Client: The target is a DUF2833 domain-containing protein from the Klebsiella/Raoultella group.

Target sequence: MRKVEIVPVTEEHIAAMLPHVRQADRDEFMAAAGMQPAEVIVRAMKSASVSAAGLINGHVVTIFGISPASIITGRGIPWLLSTDLMEQQPVTFLRHCRPVLRDMSRGYRFLENYVDARNHAAKAWLHWLGFRLEDPAPYGLMGLPFHRFTMENKNV

Starting nanobody, numbered sequentially: QVQLVESGGGSVQPGGSLRLSCVVSGYVSSIDAAGWFRQVPGKGLEWVSGIKRDTGTTYYADSVKGRFTISQDNAKNTVYLQMNSLKPEDTAMYYCAALELSPSGFMLYMYWGKGTQVTVSS

Folding the sequences together gives this model.
Amino acid sequence: MRKVEIVPVTEEHIAAMLPHVRQADRDEFMAAAGMQPAEVIVRAMKSASVSAAGLINGHVVTIFGISPASIITGRGIPWLLSTDLMEQQPVTFLRHCRPVLRDMSRGYRFLENYVDARNHAAKAWLHWLGFRLEDPAPYGLMGLPFHRFTMENKNV
Amino acid sequence: QVQLVESGGGSVQPGGSLRLSCVVSGYVSSIDAAGWFRQVPGKGLEWVSGIKRDTGTTYYADSVKGRFTISQDNAKNTVYLQMNSLKPEDTAMYYCAALELSPSGFMLYMYWGKGTQVTVSS
Repeated sequence: MRKVEIVPVTEEHIAAMLPHVRQADRDEFMAAAGMQPAEVIVRAMKSASVSAAGLINGHVVTIFGISPASIITGRGIPWLLSTDLMEQQPVTFLRHCRPVLRDMSRGYRFLENYVDARNHAAKAWLHWLGFRLEDPAPYGLMGLPFHRFTMENKNV
Repeated sequence: QVQLVESGGGSVQPGGSLRLSCVVSGYVSSIDAAGWFRQVPGKGLEWVSGIKRDTGTTYYADSVKGRFTISQDNAKNTVYLQMNSLKPEDTAMYYCAALELSPSGFMLYMYWGKGTQVTVSS
């Protein structure tokens, strides 16, 4: 029986997850900004974002959150680092994510970020979670195609 | 606010050279990378080159590798594009972009200059 848990992020979760980050996520961070996953997560945790770790049978499979972009305009930046294990079991975990996303997004009028056009699993997950993806355009350090994705929270 | 001003464009014959400059002003200490993009009228935006500010690591589109060189002078907050062996297909409006990571590191803001025209024709 698979047990899904969503818990506060610890440094132990980060250390356990970093070696197993999906290659598509690694490629995305490199293409956008020339960064490795360890650099990305260190910045995220320092920004005082709302975050959580997703576990399956006690093993961390993802870390995700929403970081504020503008308190005045109510804009947030959703983010997720994932593992190969999460990619193998996406339906099980994504069903647990919808209510968590709703809870984390409370107080934001608008969520926005960019996803690498090559990151097909992440694009499918974003669509399933209710994000709208725009057509791809050149973006970031290496000019590769990225989709802007958005979600409007009408009940803010 | 970050502002970018390009210069150095002009007309040149095939095989010629031009050097573009982009002066970045405002809160420049927040800038993590820079790049050049170009646009031919009636076509979409095309990436040309990028450079990481901290490491100086450079990246090029295949169409310009070996002919174009991106560089930076961080003391002057300036990014350069040396364009050699120019071809008629390099004719475009060239835009400088500055790249800033959000505080979280998960979103990249892009700031754009107004562009400088490069025309390569005989």

Consultant: Every structure and effect here is predicted, and none comes from a binding measurement.

Client: Is binding lower or higher after the binder edits D32W and F106L?

Consultant: Higher, by prediction, so this candidate becomes the parent sequence. In CDR1, Trp32 trades aspartate's salt bridge with target Arg43 for contact with target Ala33 and Met35, including a hydrogen bond to the Ala33 backbone. In CDR3, the smaller Leu106 keeps only target Ala44 and Trp79 among phenylalanine's partners. Either edit could supply the gain.

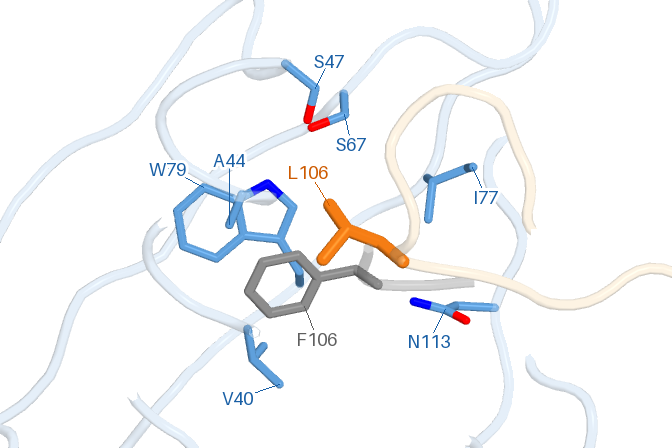
F106L near target Val40, Ala44 and Trp79, with the old side chain gray, the new one orange and target residues blue. Dashes in these pictures mark polar contacts in a single prediction; the text goes by what most predictions agree on, which may be fewer bonds.

Client: How does L101F alter the interaction?

Consultant: It is predicted to diminish it. In CDR3, Leu101 rests against target Met35, and phenylalanine also reaches Ala33 and Arg43. These added contacts do not explain the loss.

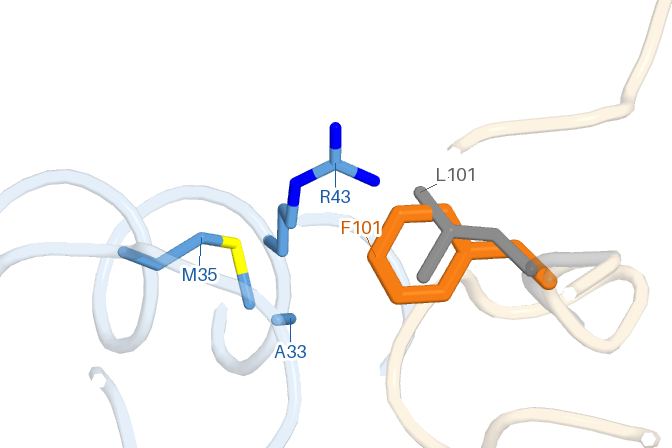
L101F beside target Ala33, Met35 and Arg43.

Client: Are G50E and L108N harmful or helpful to the complex?

Consultant: Very harmful, as modelled. Binder Leu108 lies against target Ala32, Ala33 and Tyr139, with a backbone hydrogen bond to Tyr139. Neither Asn108 nor Glu50 finds a lasting partner, and the binder shifts, losing hydrogen bonds from its Trp32 and Trp47. Polar groups may suit these nonpolar surfaces poorly.

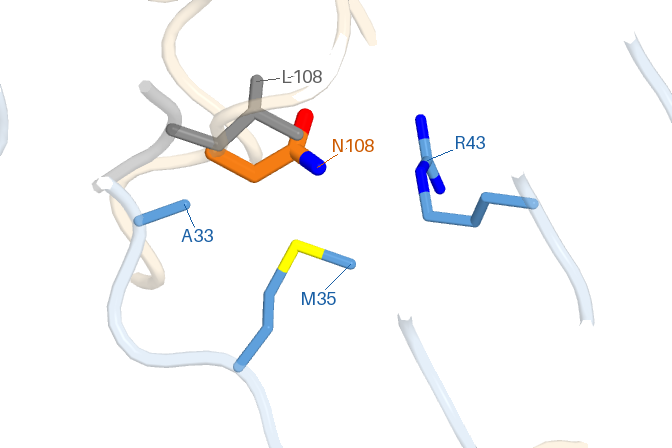
L108N near target Ala33, Met35 and Arg43, with the old binder overlaid on the new pose.

Client: Is binding lower or higher after G50T?

Consultant: Predicted binding is higher, and the edit is kept. In CDR2, Gly50 only grazes target Leu141. Threonine nestles against it and hydrogen-bonds to its backbone, replacing a bond from binder Trp47. A small side chain offering both a methyl and a hydroxyl probably suits this spot. Elsewhere, binder Leu106 gains a backbone hydrogen bond to target Asn113, while binder Lys52 loses its bond to target Gly34.

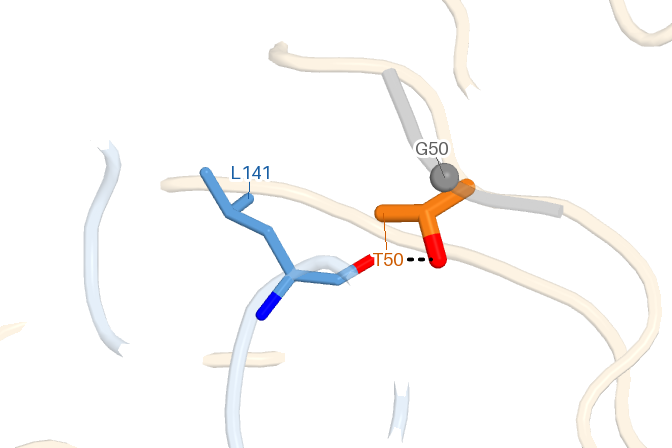
G50T beside target Leu141.

Client: How do Y59K and S104M alter the interaction?

Consultant: They greatly diminish it in the prediction. Binder Tyr59 covers target Leu141 and Met142, whereas lysine hardly reaches Leu141. Binder Met104 gains contact with target Ser47 and a backbone hydrogen bond to Arg43. Losing the aromatic cover is a plausible cause, though neither edit is isolated.

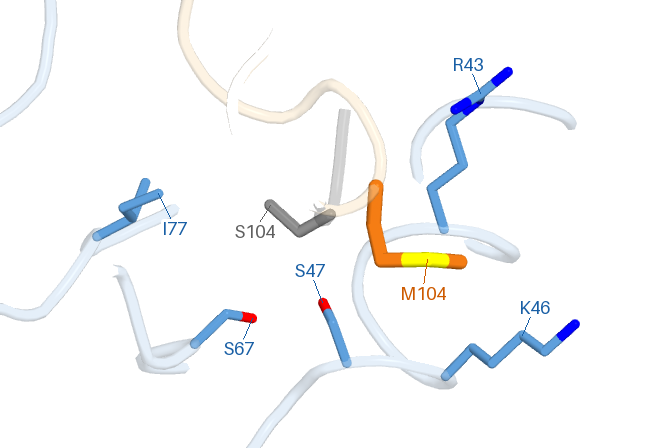
S104M near target Arg43, Lys46 and Ser47.

Client: Is G105K harmful or helpful?

Consultant: Harmful, by prediction. Binder Gly105 skims target Met35 and Arg43, while lysine presses against Arg43, and the bond from binder Leu106 to target Asn113 disappears. A side chain may crowd this spot, with the neighboring positive charges adding to the cost.

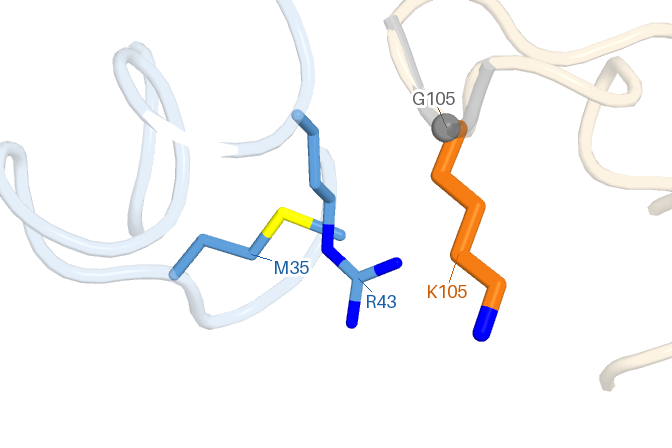
G105K beside target Met35 and Arg43.

Client: Is binding lower or higher after K52L with L101F?

Consultant: Higher, as computed, and both edits join the parent sequence. Binder Leu52 touches target Leu141 more lightly than lysine does, and Phe101 meets target Ala33 instead of Met35. The binder's Gly105 backbone now hydrogen-bonds to target Arg43. Since L101F alone hurts an earlier parent, the gain may come from K52L or from the ring's changed surroundings.

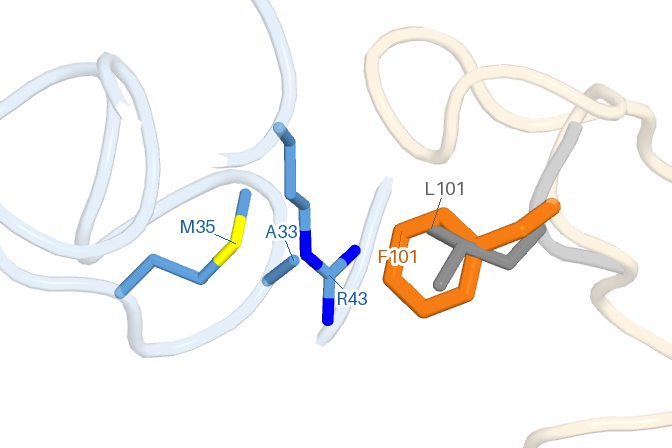
L101F near target Ala33, Met35 and Arg43.

Client: How do W32D and L106F alter the interaction?

Consultant: The modelled interaction is greatly diminished. Both restore starting residues. Binder Trp32 leans on target Ala33 and Leu141, but aspartate holds nothing consistently, not even its former salt bridge. Binder Phe106 regains target Phe29, Val40 and Leu81, yet Gly105 loses its bond to target Arg43. A broader footprint need not mean a better fit.

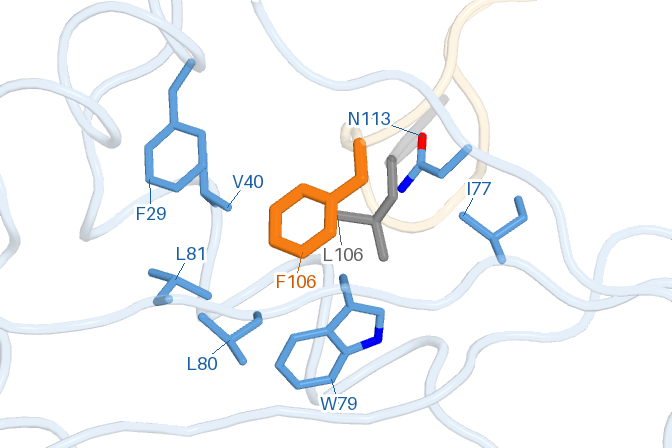
L106F among target Phe29, Val40, Trp79 and Leu81.

Client: Are L99V and P103I harmful or helpful?

Consultant: They are predicted to be very harmful. Binder Leu99 sits against target Gly140, which the shorter valine no longer reliably reaches. Binder position 103 only brushes target Ala69 either way. Lost reach may matter, as may losing proline's restraint on CDR3.

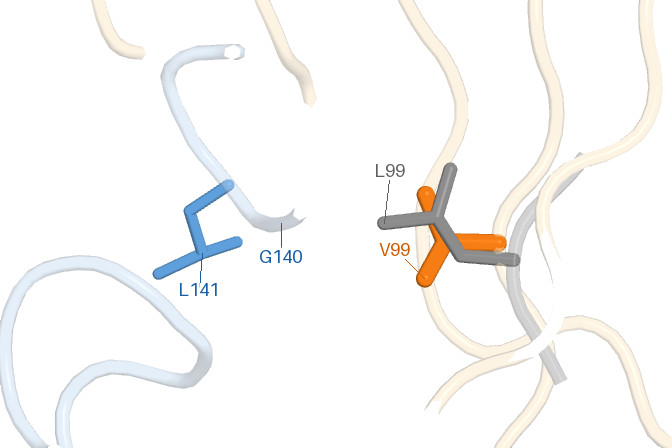
L99V near target Gly140 and Leu141.

Client: Is binding lower or higher after L106G?

Consultant: Much lower, by prediction. Binder Leu106 fits against target Arg43, Ala44 and Trp79, between a helix and a strand. Glycine gives up those contacts, and neighboring Gly105 loses its hydrogen bond. The edit probably leaves a hydrophobic hollow unfilled and loosens the loop.

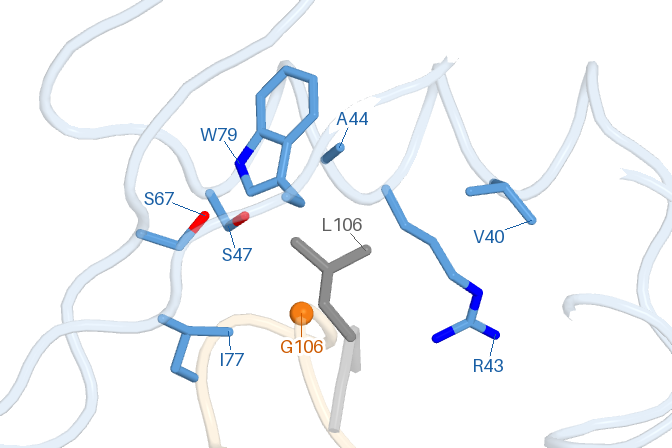
L106G near target Arg43, Ala44 and Trp79.

Client: How does M107Q alter the interaction?

Consultant: The computed interaction is diminished. Binder Met107 lies along target Ile77, Glu112, Asn113 and Tyr114. Glutamine keeps Ile77 and hydrogen-bonds to Asn113 and the Glu112 backbone. Those bonds apparently fail to repay the lost packing and the cost of stripping water from an amide.

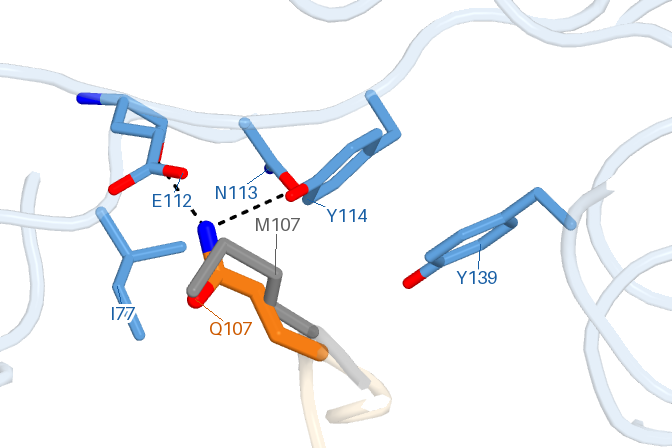
M107Q among target Ile77, Glu112, Asn113 and Tyr114.

Client: Is L99D harmful or helpful?

Consultant: Very harmful, in the prediction. The binder cannot be placed reliably, so its new contacts are unknown. A charge may be poorly tolerated where leucine covers target Gly140. Like valine, aspartate also lacks leucine's nonpolar reach.

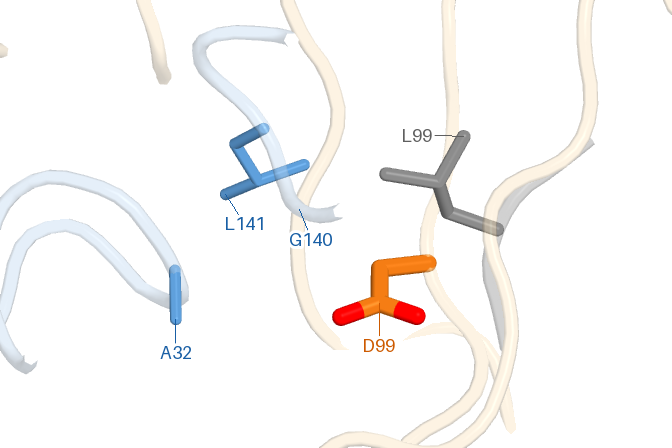
L99D near target Ala32, Gly140 and Leu141.

Client: Is binding lower or higher after L106F with M107Q?

Consultant: Predicted binding is much lower. Binder Phe106 exchanges target Arg43 for Val40, while Gln107 retains only target Ile77 and Tyr114. M107Q alone costs less, which suggests that phenylalanine adds to the damage.

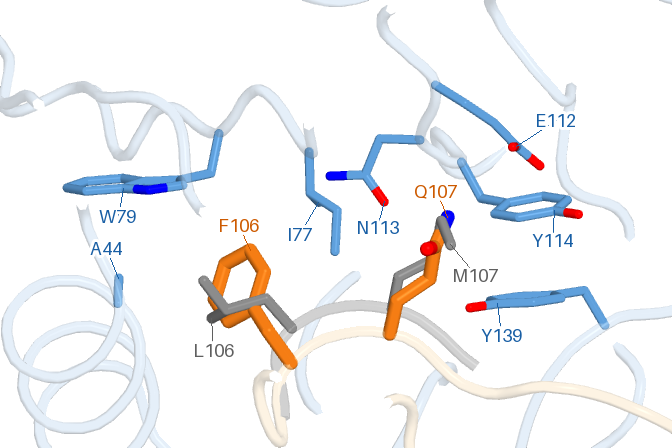
L106F and M107Q near target Ala44, Ile77, Trp79 and Tyr114.

Client: How do G105D and L106Q alter the interaction?

Consultant: They are expected to diminish it greatly. Binder Asp105 forms a salt bridge with target Arg43 in place of glycine's backbone bond. Binder Gln106 contacts target Ala44, Ser67, Ile77 and Trp79, putting an amide in mostly nonpolar surroundings. Either change could be responsible.

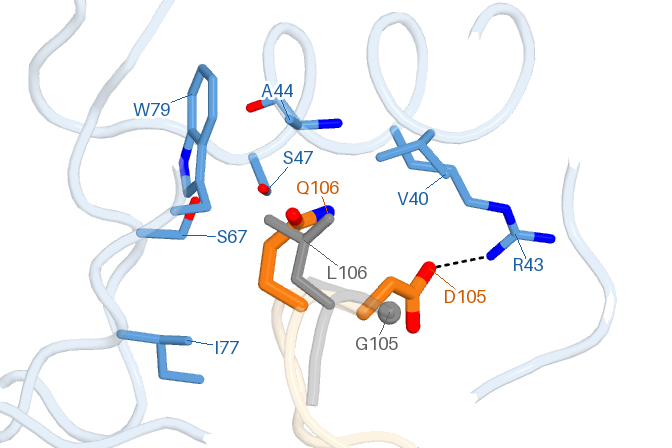
L106Q and G105D near target Arg43, Ala44 and Trp79.

Client: Is L106Y harmful or helpful?

Consultant: Very harmful, as modelled. Tyrosine keeps target Ala44 and Trp79 but swaps Arg43 for Val40. Taken with the other variants, this suggests a site suited to a medium-sized aliphatic side chain.

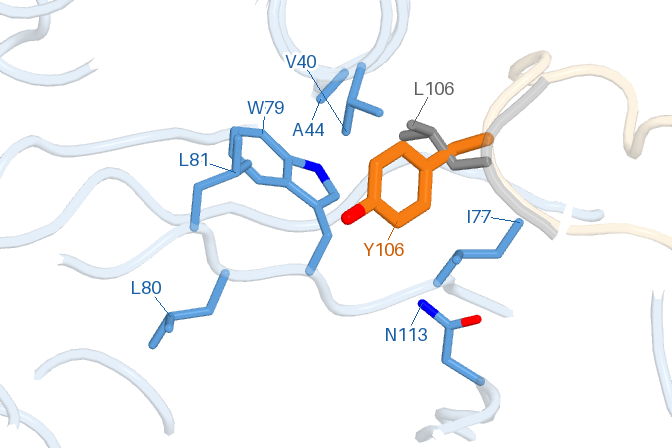
L106Y among target Val40, Ala44 and Trp79.

Client: Is binding lower or higher after S102L with G105D?

Consultant: Much lower, as computed. Binder Ser102 grazes target Ile77, and leucine finds no stable partner. Binder Asp105 again pairs with target Arg43, while Trp32 moves its packing from target Ala33 and Leu141 to Met35. Aspartate is suspect in both of its pairings, but neither isolates it.

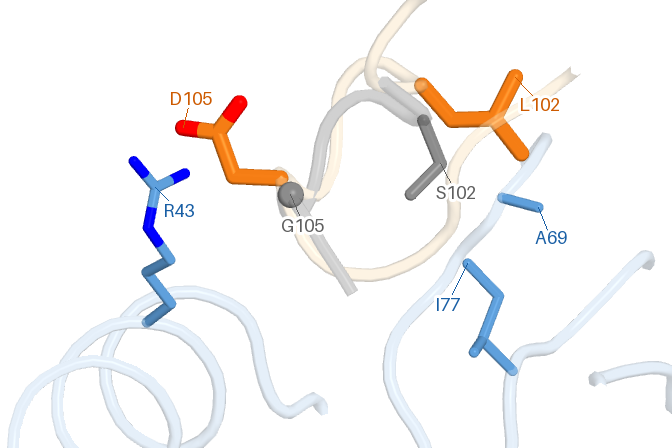
G105D and S102L near target Arg43, Ala69 and Ile77.

Client: How do T50M and S102L alter the interaction?

Consultant: The predicted interaction is sharply diminished. Binder Met50 still touches target Leu141 but lacks threonine's hydrogen bond, although binder Trp47 regains one there. Binder Leu102 makes only glancing contacts, and Trp32 and Phe101 lose their packing against target Ala33. The missing hydroxyl may matter, but so may S102L.

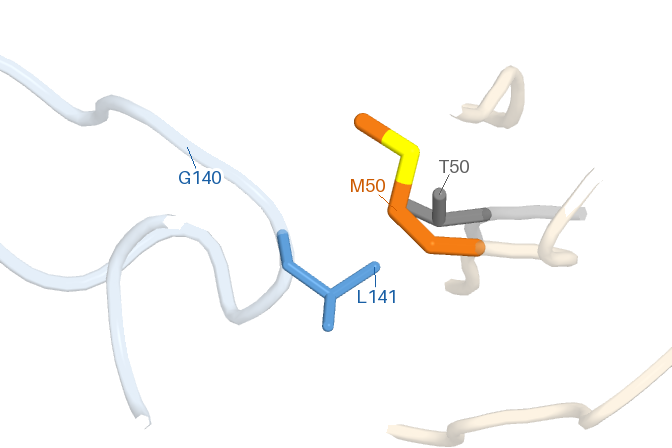
T50M beside target Gly140 and Leu141.

Client: Is M107F harmful or helpful?

Consultant: Very harmful, by prediction. Phenylalanine meets the same target residues as methionine, namely Ile77, Glu112, Asn113 and Tyr114, so the contacts offer no explanation. A flexible chain may follow this surface better than a rigid ring.

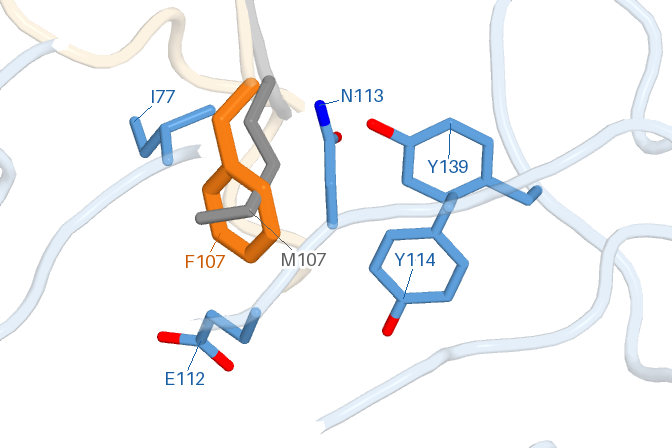
M107F among target Ile77, Glu112, Asn113 and Tyr114.

Client: Which candidate is best overall?

Consultant: The one carrying D32W, G50T, K52L, L101F and F106L. It is predicted to bind far better than the start, with a confidently modelled interface.

Its sequence: QVQLVESGGGSVQPGGSLRLSCVVSGYVSSIWAAGWFRQVPGKGLEWVSTILRDTGTTYYADSVKGRFTISQDNAKNTVYLQMNSLKPEDTAMYYCAALEFSPSGLMLYMYWGKGTQVTVSS

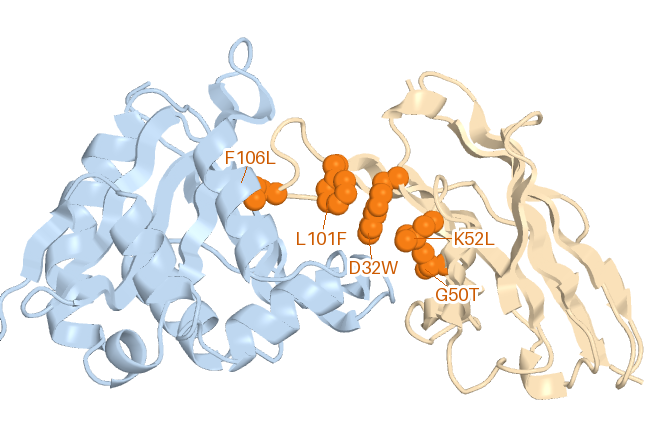
The whole final complex, with the target pale blue, the binder pale orange and side chains that differ from the start as orange spheres.

Client: What does this target want from a binder?

Consultant: The predictions favor closely fitted, mostly nonpolar contact. In CDR3, they favor medium-sized Leu106 against target Ala44 and Trp79, flexible Met107 along target Ile77 and Tyr114, and Gly105 offering its backbone to target Arg43.

Around the target's stretch from Pro138 to Gly143, they favor the reach of binder Leu99 and a small hydrogen-bonding Thr50. Binder Tyr59, Leu108, Met110 and framework Phe37, Leu45 and Trp47 complete that cover. Binder Trp32 and Phe101 beside target Ala33, along with Leu52, are favored only as parts of paired edits.

The predictions argue against glycine or tyrosine at binder position 106, phenylalanine or glutamine at 107, aspartate at 99 and lysine at 105. They also give no reason to chase a salt bridge with target Arg43, or extra contacts for their own sake.